# Substitutions in a minibinder against an Aquimonas voraii tetratricopeptide repeat protein

Target sequence: MLFWSFLAGEMAAAASAERFKQSGMNKYMRKNYTGAVADFDKYLAERPADESVILLRGLAKSLQKPEDVTGACADFLLVKAGLQEMNLETYCAGQPGW

Starting binder sequence: MSSKEAEREAFKEAADELEEALEEVEEADIDDEDDVLEILAKALEKHPEVRERMVEEFRELKRATGLTSRAALRHILIQVKRLAQ

A model of the two together, with the target as the first chain:
């Protein structure tokens, strides 16, 4: 009995994380950037090293109102993707550590 | 007009051209990566330095994020607008 609950829990957690990513991306595309950040936060609580979603969260923070420039810069600094130079120059100029 | 003001005006023009490109993509319901990339590149043909950087950015956004081509193009527009400031 506990064995099946354990397996169901793992499948449910994986499905839950993917739903938060999907929901966040849908909100991003509908320009609900604050809602996207909230969903990406929930996803990243389960998958904290997913650089793709960290990048998406930084992008959403840069577009929300009020703009979270500090938070966007922090997310971009965590990403090793090839976009960093342009994003860092755009959002990190004048921030601590830049 | 100073050199910095001329650069800012060039980015503003590029942003206007990208906004038109995004409208074209959305109206025609275009999301094929190669088609959107071709529209992006044509929109920026008068700004070759900007074009080359934005084409690279578009490809990396698609690879890194899994955004639709339309959403990636929208982000490119926003980046160019911020550079125009």
């Amino acid at each position: 009995m506990l064995f099946w609950s354990f397996l169901a829990g793992e499948m449910a957690a994986a499905a839950s994380a993917e739903r938060f990513k999907q929901s966040g991306m849908n909100k991003y595309m509908r320009k609900n950037y604050t809602g996207a950040v909230a969903d990406f936060d929930k996803y990243l609580a389960e998958r904290p090293a997913d650089e793709s979603v960290i990048l998406l969260r930084g992008l959403a923070k840069s577009l929300q109102k009020p703009e979270d420039v500090t938070g966007a810069c922090a997310d971009f600094l965590l990403v090793k993707a090839g976009l960093q130079e342009m994003n860092l120059e755009t959002y990190c100029a004048g921030q601590p550590g830049w | 007009m100073s050199s910095k003001e001329a650069e800012r005006e060039a980015f503003k023009e590029a942003a206007d051209e990208l906004e038109e490109a995004l409208e074209e993509v959305e109206e025609a319901d275009i999301d094929d990566e190669d088609d959107v990339l071709e529209i992006l590149a044509k929109a920026l043909e008068k700004h070759p330095e900007v074009r080359e950087r934005m084409v690279e950015e578009f490809r990396e956004l698609k690879r890194a994020t899994g955004l639709t081509s339309r959403a990636a193009l929208r982000h490119i527009l926003i980046q160019v607008k911020r550079l125009a400031q």

The target is a tetratricopeptide repeat-containing protein from Aquimonas voraii, or possibly one domain of it. The site is mostly helical and rich in leucine, methionine and tyrosine. Helix 3 of the 85-residue binder lies against target S52, L55, L56, L59, L83 and M86, and the following loop reaches target Y28 and M29. Helix 4 meets a surface that includes target L63, E67, N87, T90 and Y91.

All structures and binding outcomes here are computed predictions, not measurements. Each trial alters the best binder so far, called the reference, and is compared with it. Residues belong to the binder unless marked as the target's.

## 1. R82→E

With R82→E, the modeled interface is likely worse than that of the reference. R82, on helix 4, forms a salt bridge with target E67 and lies against target T90 and Y91. The variant cannot be placed reliably on the target. Glutamate removes the positive charge that pairs with target E67 and may add repulsion.

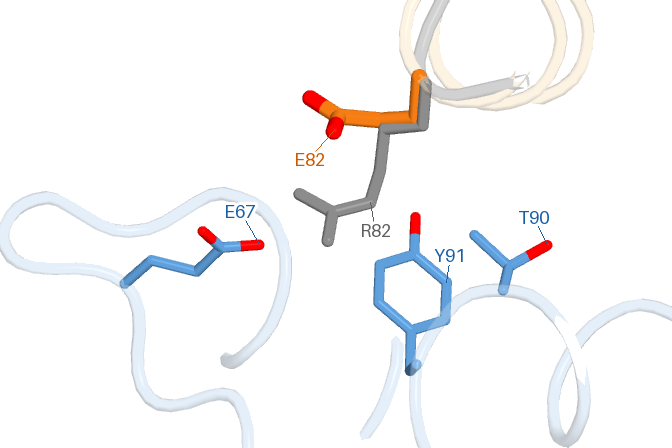
R82→E laid onto the reference pose, with the old side chain in gray, the new one in orange and target E67, T90 and Y91 in blue. Dashes in these pictures mark polar contacts in a single prediction; some don't hold up in repeat predictions, and the text doesn't count them.

## 2. R82→G

This trial examines R82→G, which diminishes predicted binding. No dependable binding arrangement emerges. Glycine offers neither the salt bridge nor the packing of arginine, and its flexibility may also destabilize helix 4.

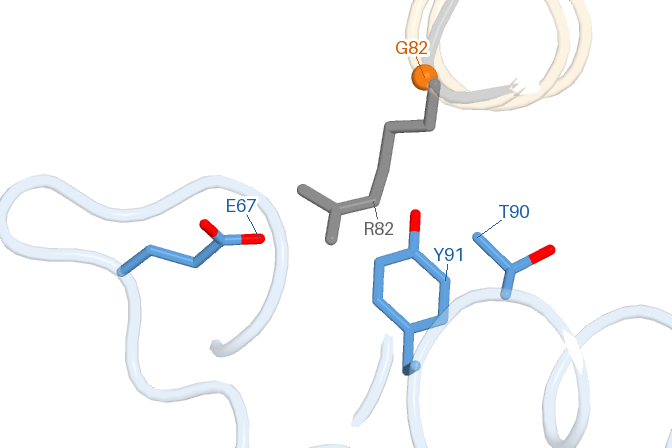
R82→G laid onto the reference pose, beside target E67, T90 and Y91.

## 3. R82→L

With R82→L, predicted binding goes down, and the binder's placement is again uncertain. Leucine suits a helix and offers nonpolar surface, but it cannot pair with target E67. This suggests that the position depends on arginine's charge or reach.

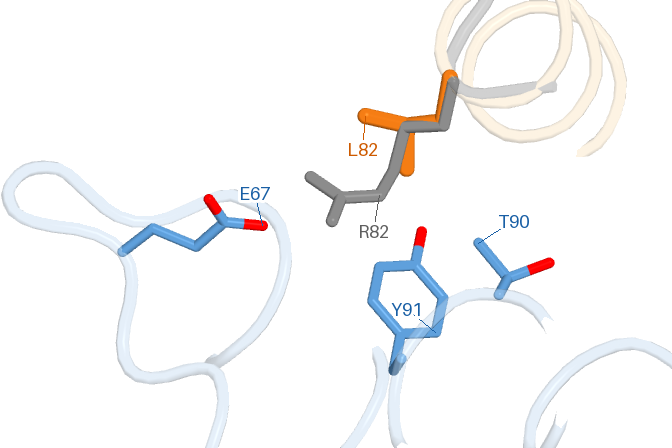
R82→L superimposed on the reference pose, with target E67, T90 and Y91.

## 4. E57→Y

E57→Y is expected to make the binder a tighter partner. On helix 3, the glutamate contacts target M86. Tyrosine keeps that contact and adds packing and a hydrogen bond with target N87, while Q79 gains contact with target T90. An aromatic ring with a polar tip plausibly suits this pairing of methionine and asparagine. The variant becomes the reference.

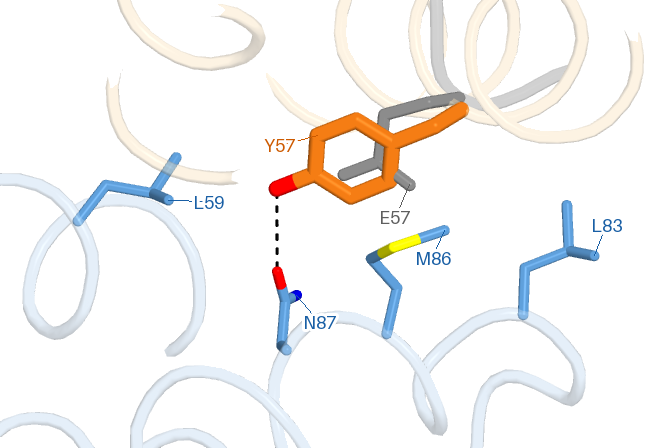
E57→Y with target L59, L83, M86 and N87.

## 5. L67→D

The computed interface for L67→D is likely poorer than the reference's. L67 extends from the loop to target Y28, M29 and L56, whereas the aspartate variant has no well-defined position on the target. A short, charged side chain is probably costly to bury in this hydrophobic patch.

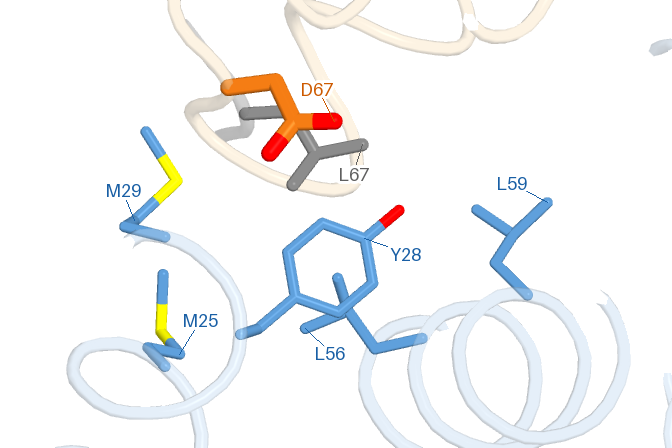
L67→D with target M25, Y28, M29, L56 and L59.

## 6. Y57→T

Here Y57→T is examined, and modeled binding weakens. Threonine only grazes target N87, losing the tyrosine's hydrogen bond to it and its packing against target M86. Q79 also loses contact with that methionine. Threonine has a hydroxyl but appears too short to use it here.

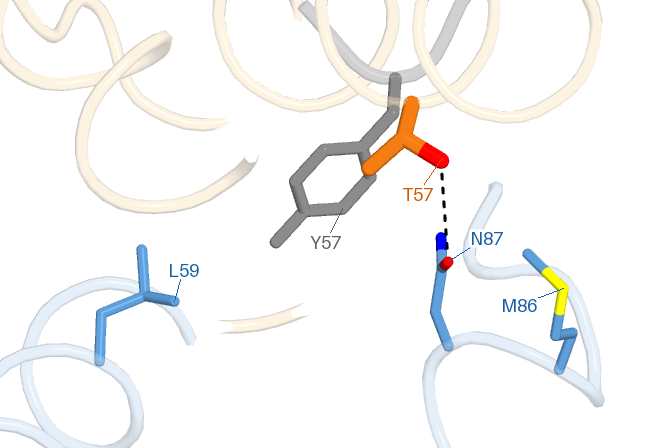
Y57→T with target L59, M86 and N87.

## 7. E56→K and A64→K

With E56→K and A64→K together, predicted binding stays about the same. Position 56 makes no lasting target contact with either charge. K64 keeps the alanine's backbone hydrogen bond to target S52 and additionally reaches target A81. The pair brings no clear benefit and is not carried forward.

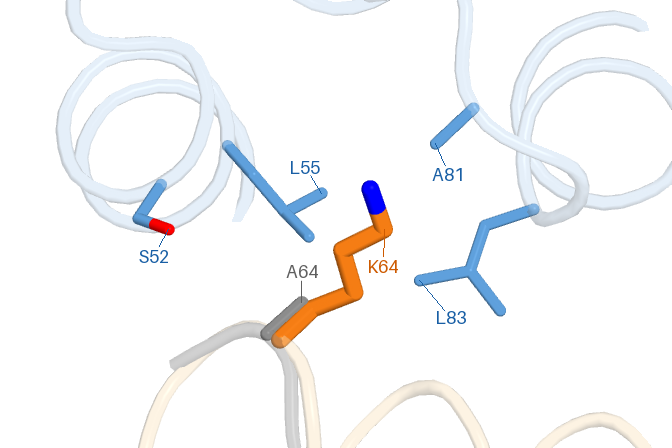
A64→K with target S52, L55, A81 and L83.

## 8. I78→N

Introducing I78→N gives the target a tighter predicted partner. The isoleucine, on helix 4, simply rests against target L63. Asparagine retains that contact and hydrogen bonds to target Y91 and the backbone of target S62. Nearby, H75 gains contact with target Y91, R82 reaches target V69, and Q79 hydrogen bonds to the backbone of target M86.

A compact polar side chain may fit better here than branched isoleucine and let the helix settle against the target. The variant becomes the reference.

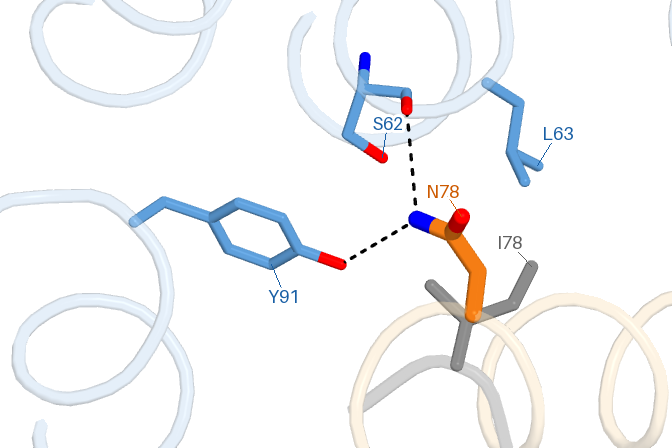
I78→N with target S62, L63 and Y91.

## 9. A64→F

The modeled interface with A64→F is likely on a par with the reference's. Phenylalanine preserves the backbone hydrogen bond to target S52 and spreads over target E51, S52, L55, V79 and A81. The contacts do not explain why this extra packing brings no gain. Alanine is retained.

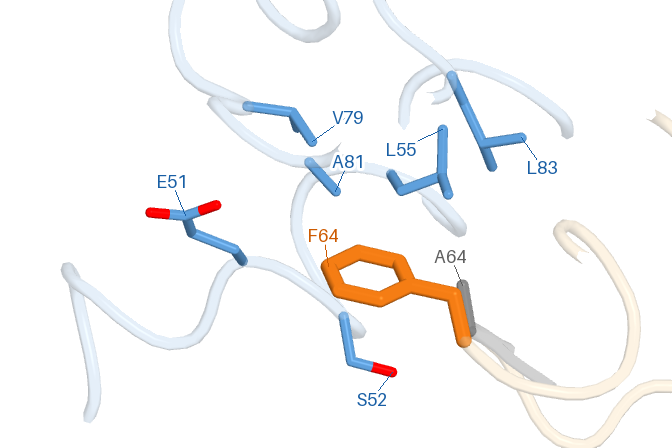
A64→F with target E51, S52, L55, V79, A81 and L83.

## 10. R53→E and Q79→E

R53→E and Q79→E are examined together, and they greatly diminish predicted binding. Position 53 still touches target M86 but loses its salt bridge to target E89. E79 packs and hydrogen bonds with target T90 and Y91, but gives up the glutamine's packing against target M86 and the hydrogen bond to its backbone. Binder L83 also loses contact with target T90.

A negative charge near target E89 and a partly buried carboxylate at position 79 could both contribute, but the trial does not separate them.

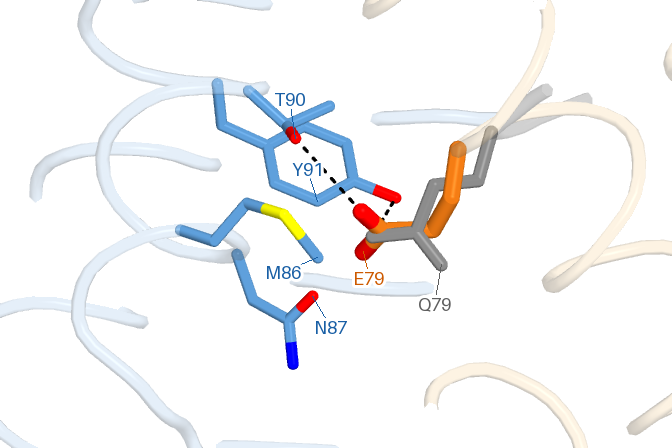
Q79→E with target M86, N87, T90 and Y91.

## 11. Q79→M

With Q79→M, predicted binding goes up sharply. Methionine lies against target M86 and T90 as glutamine does, but makes neither of its hydrogen bonds to them. Those bonds may not repay the cost of stripping water from an amide, whereas a flexible nonpolar chain fills similar space at less cost. The variant becomes the reference.

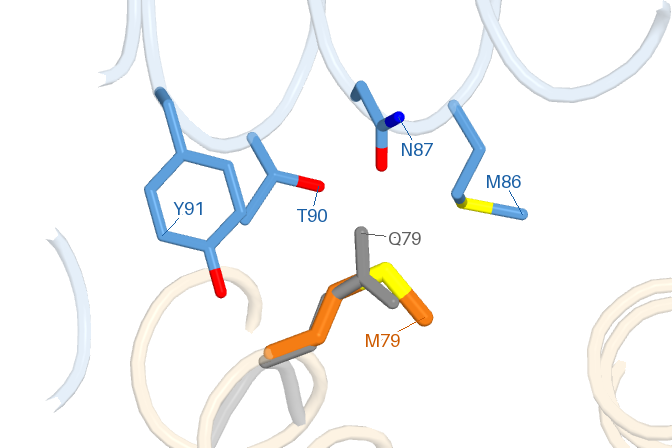
Q79→M with target M86, N87, T90 and Y91.

## 12. Y57→S

A binder carrying Y57→S is expected to be a looser partner. In the reference, tyrosine covers target L83, M86 and N87 and hydrogen bonds to the last. Serine makes only marginal contact with target M86, and a new hydrogen bond from H75 to target N87 does not compensate. As with threonine, the missing ring is the likely cause.

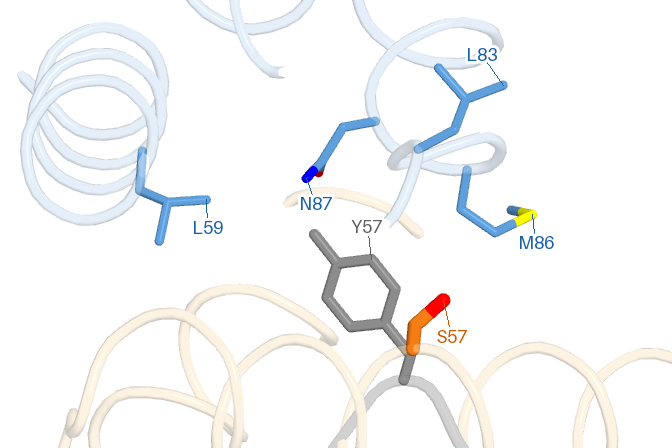
Y57→S with target L59, L83, M86 and N87.

## 13. H75→Y

For H75→Y, the computed interface likely matches that of the reference. Tyrosine keeps the histidine's contacts with target L59 and Y91, adds target L63 and hydrogen bonds to target N87. Y57 meanwhile loses its packing against that asparagine, so the gains and loss may cancel. The substitution is not kept.

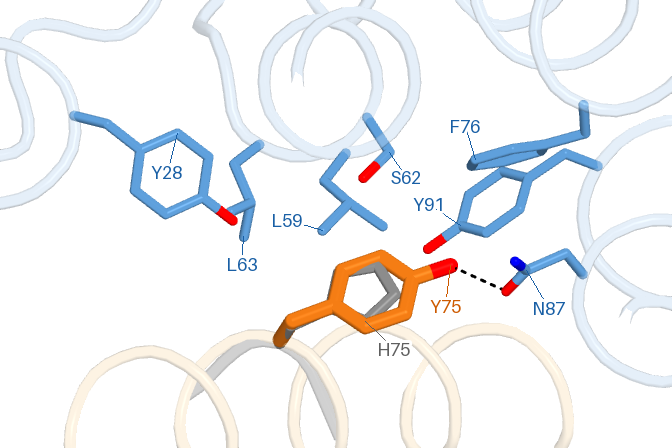
H75→Y with target Y28, L59, S62, L63, F76, N87 and Y91.

## 14. A71→R

This trial examines A71→R, which strongly reduces modeled binding. The alanine, on helix 4, only brushes target Y28 and M29. Arginine presses against target M29 and hydrogen bonds to its backbone, so the contacts alone do not account for the loss. Crowding, or added positive charge near target K31, may be responsible.

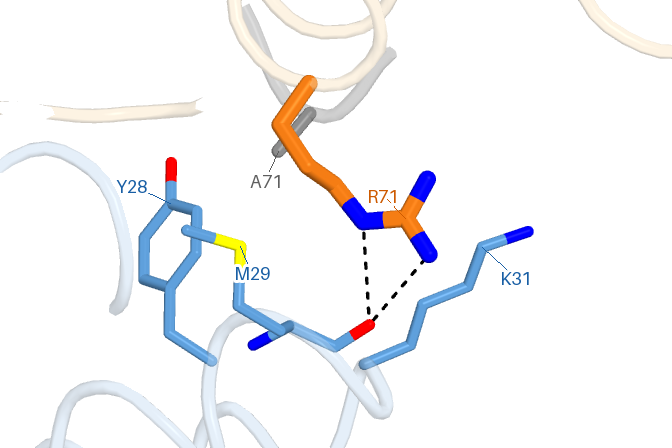
A71→R with target Y28, M29 and K31.

## 15. E27→A and N78→S

With E27→A and N78→S, predicted binding holds roughly steady. Position 27, on helix 1, has no persistent target contact before or after. S78 scarcely reaches target L63 and lacks the asparagine's hydrogen bonds to target S62 and Y91. Unless E27→A masks a loss, being compact and polar may matter more at position 78 than making those bonds. The reference is unchanged.

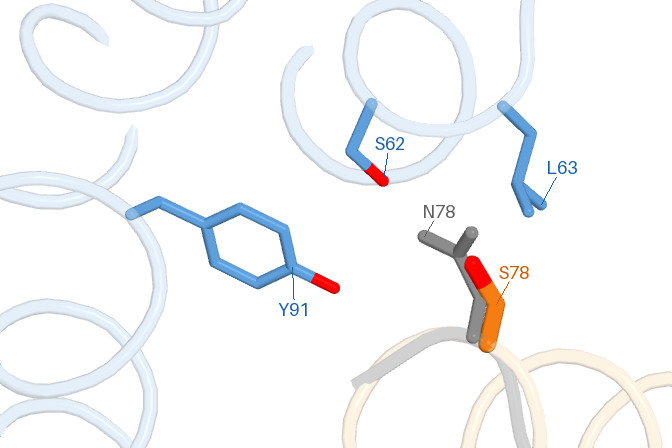
N78→S with target S62, L63 and Y91.

## 16. L83→D

Placing L83→D in the binder makes it a looser predicted partner. The leucine, near the end of helix 4, rests on target T90. Aspartate keeps this contact and adds a hydrogen bond to it. That bond probably fails to offset the lost nonpolar surface and the cost of bringing a charge to the interface.

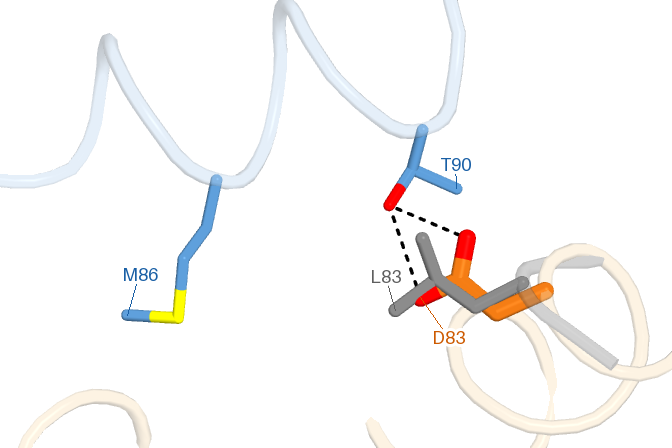
Binder L83→D with target M86 and T90.

## 17. R82→A

The modeled interface for R82→A is likely inferior to the reference's. Alanine loses the salt bridge to target E67 and the contact with target V69, and only skims target T90 and Y91. N78 also loses its hydrogen bond to target Y91. Like the other replacements at position 82, this points to a need for a long, positive side chain.

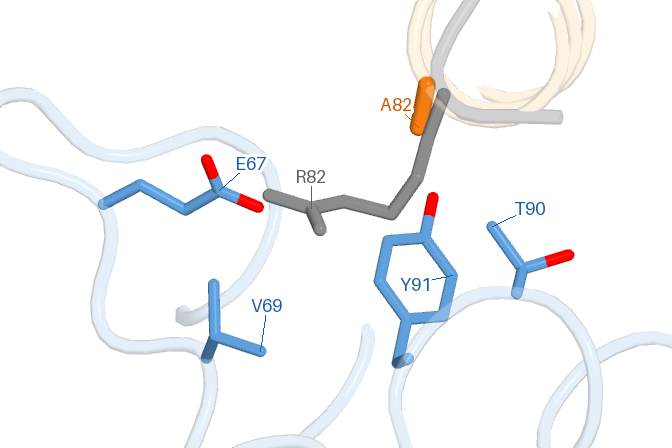
R82→A with target E67, V69, T90 and Y91.

## 18. L61→F

Here L61→F is examined, and predicted binding is essentially unaffected. On helix 3, leucine touches target L59 and L83, while phenylalanine keeps only the former. L67 gains contact with target M25, but A64 loses its backbone hydrogen bond to target S52. The larger ring seems to redistribute contacts without improving them, and leucine stays.

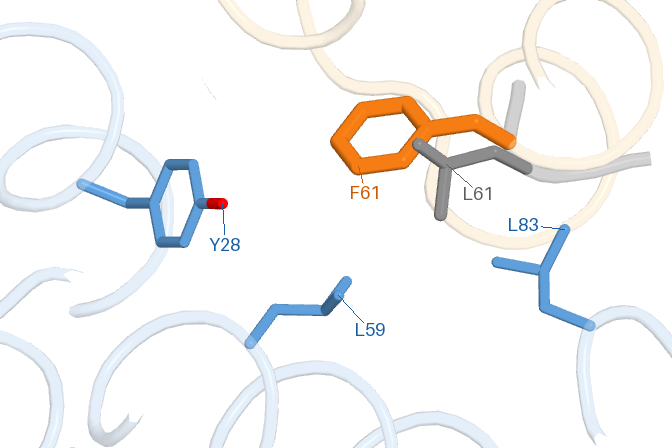
L61→F with target Y28, L59 and L83.

## 19. A64→M and H75→V

With A64→M and H75→V, predicted binding rises. M64 keeps the backbone hydrogen bond to target S52 and adds packing against target L55, A81 and L83. V75 retains the histidine's contact with target L59 but not with target Y91, and L61 loses contact with target L59.

Methionine may fit its nonpolar neighbors well, and valine may be easier to bury than histidine. Neither can be credited alone, particularly as added contacts at position 64 bring no gain in trials 7 and 9. Both substitutions are kept.

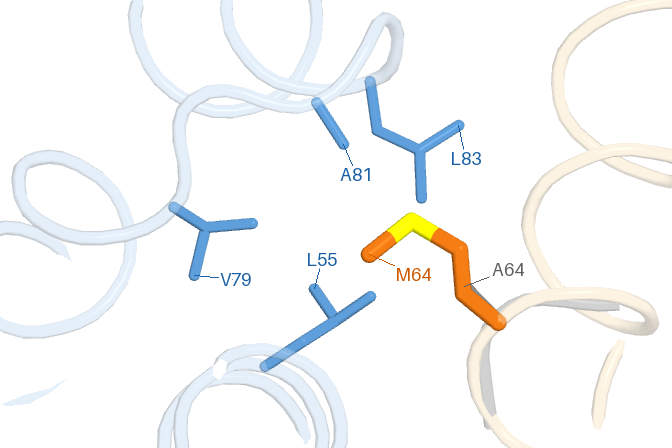
A64→M with target L55, V79, A81 and L83.

## Final design

The best design is that of trial 19, which carries E57→Y, A64→M, H75→V, I78→N and Q79→M. Its interface is modeled with confidence, and its predicted binding is far better than that of the starting binder.

Final sequence: MSSKEAEREAFKEAADELEEALEEVEEADIDDEDDVLEILAKALEKHPEVRERMVEYFRELKRMTGLTSRAALRVILNMVKRLAQ

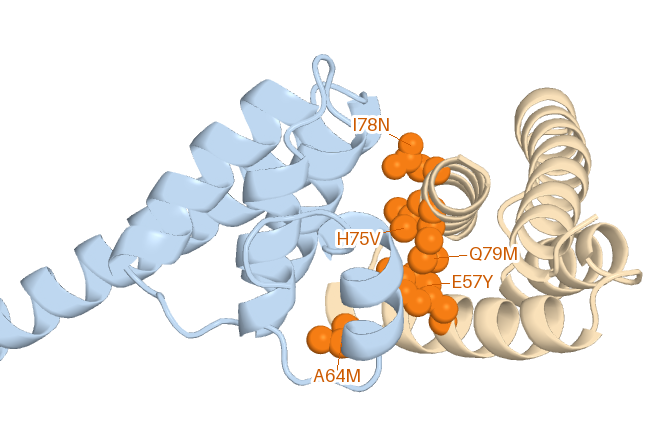
The final complex, with the target in pale blue, the binder in pale orange and the side chains that differ from the start as orange spheres.

## What the target favors

The predictions favor a binder that covers the surface around target M86 from both helix 3 and helix 4. Tyrosine at position 57 provides a ring for packing and a hydrogen bond to target N87, and methionine at 79 gives the largest predicted gain. Arginine at 82, paired with target E67, outperforms every replacement tried. Leucine is preferred to aspartate at binder positions 67 and 83.

Position 78 favors a compact polar residue over isoleucine, and position 71 favors small alanine over arginine. Methionine at 64 and valine at 75 are supported as a pair.

The predictions argue against shortening positions 57 or 82, placing a bulky cation at 71, or introducing acids at 67, at 83, or at 53 and 79 together. Larger aromatic rings at 61, 64 or 75 bring no clear benefit. Across these trials, matching a side chain's size and polarity to its surroundings appears to matter more than adding contacts or hydrogen bonds.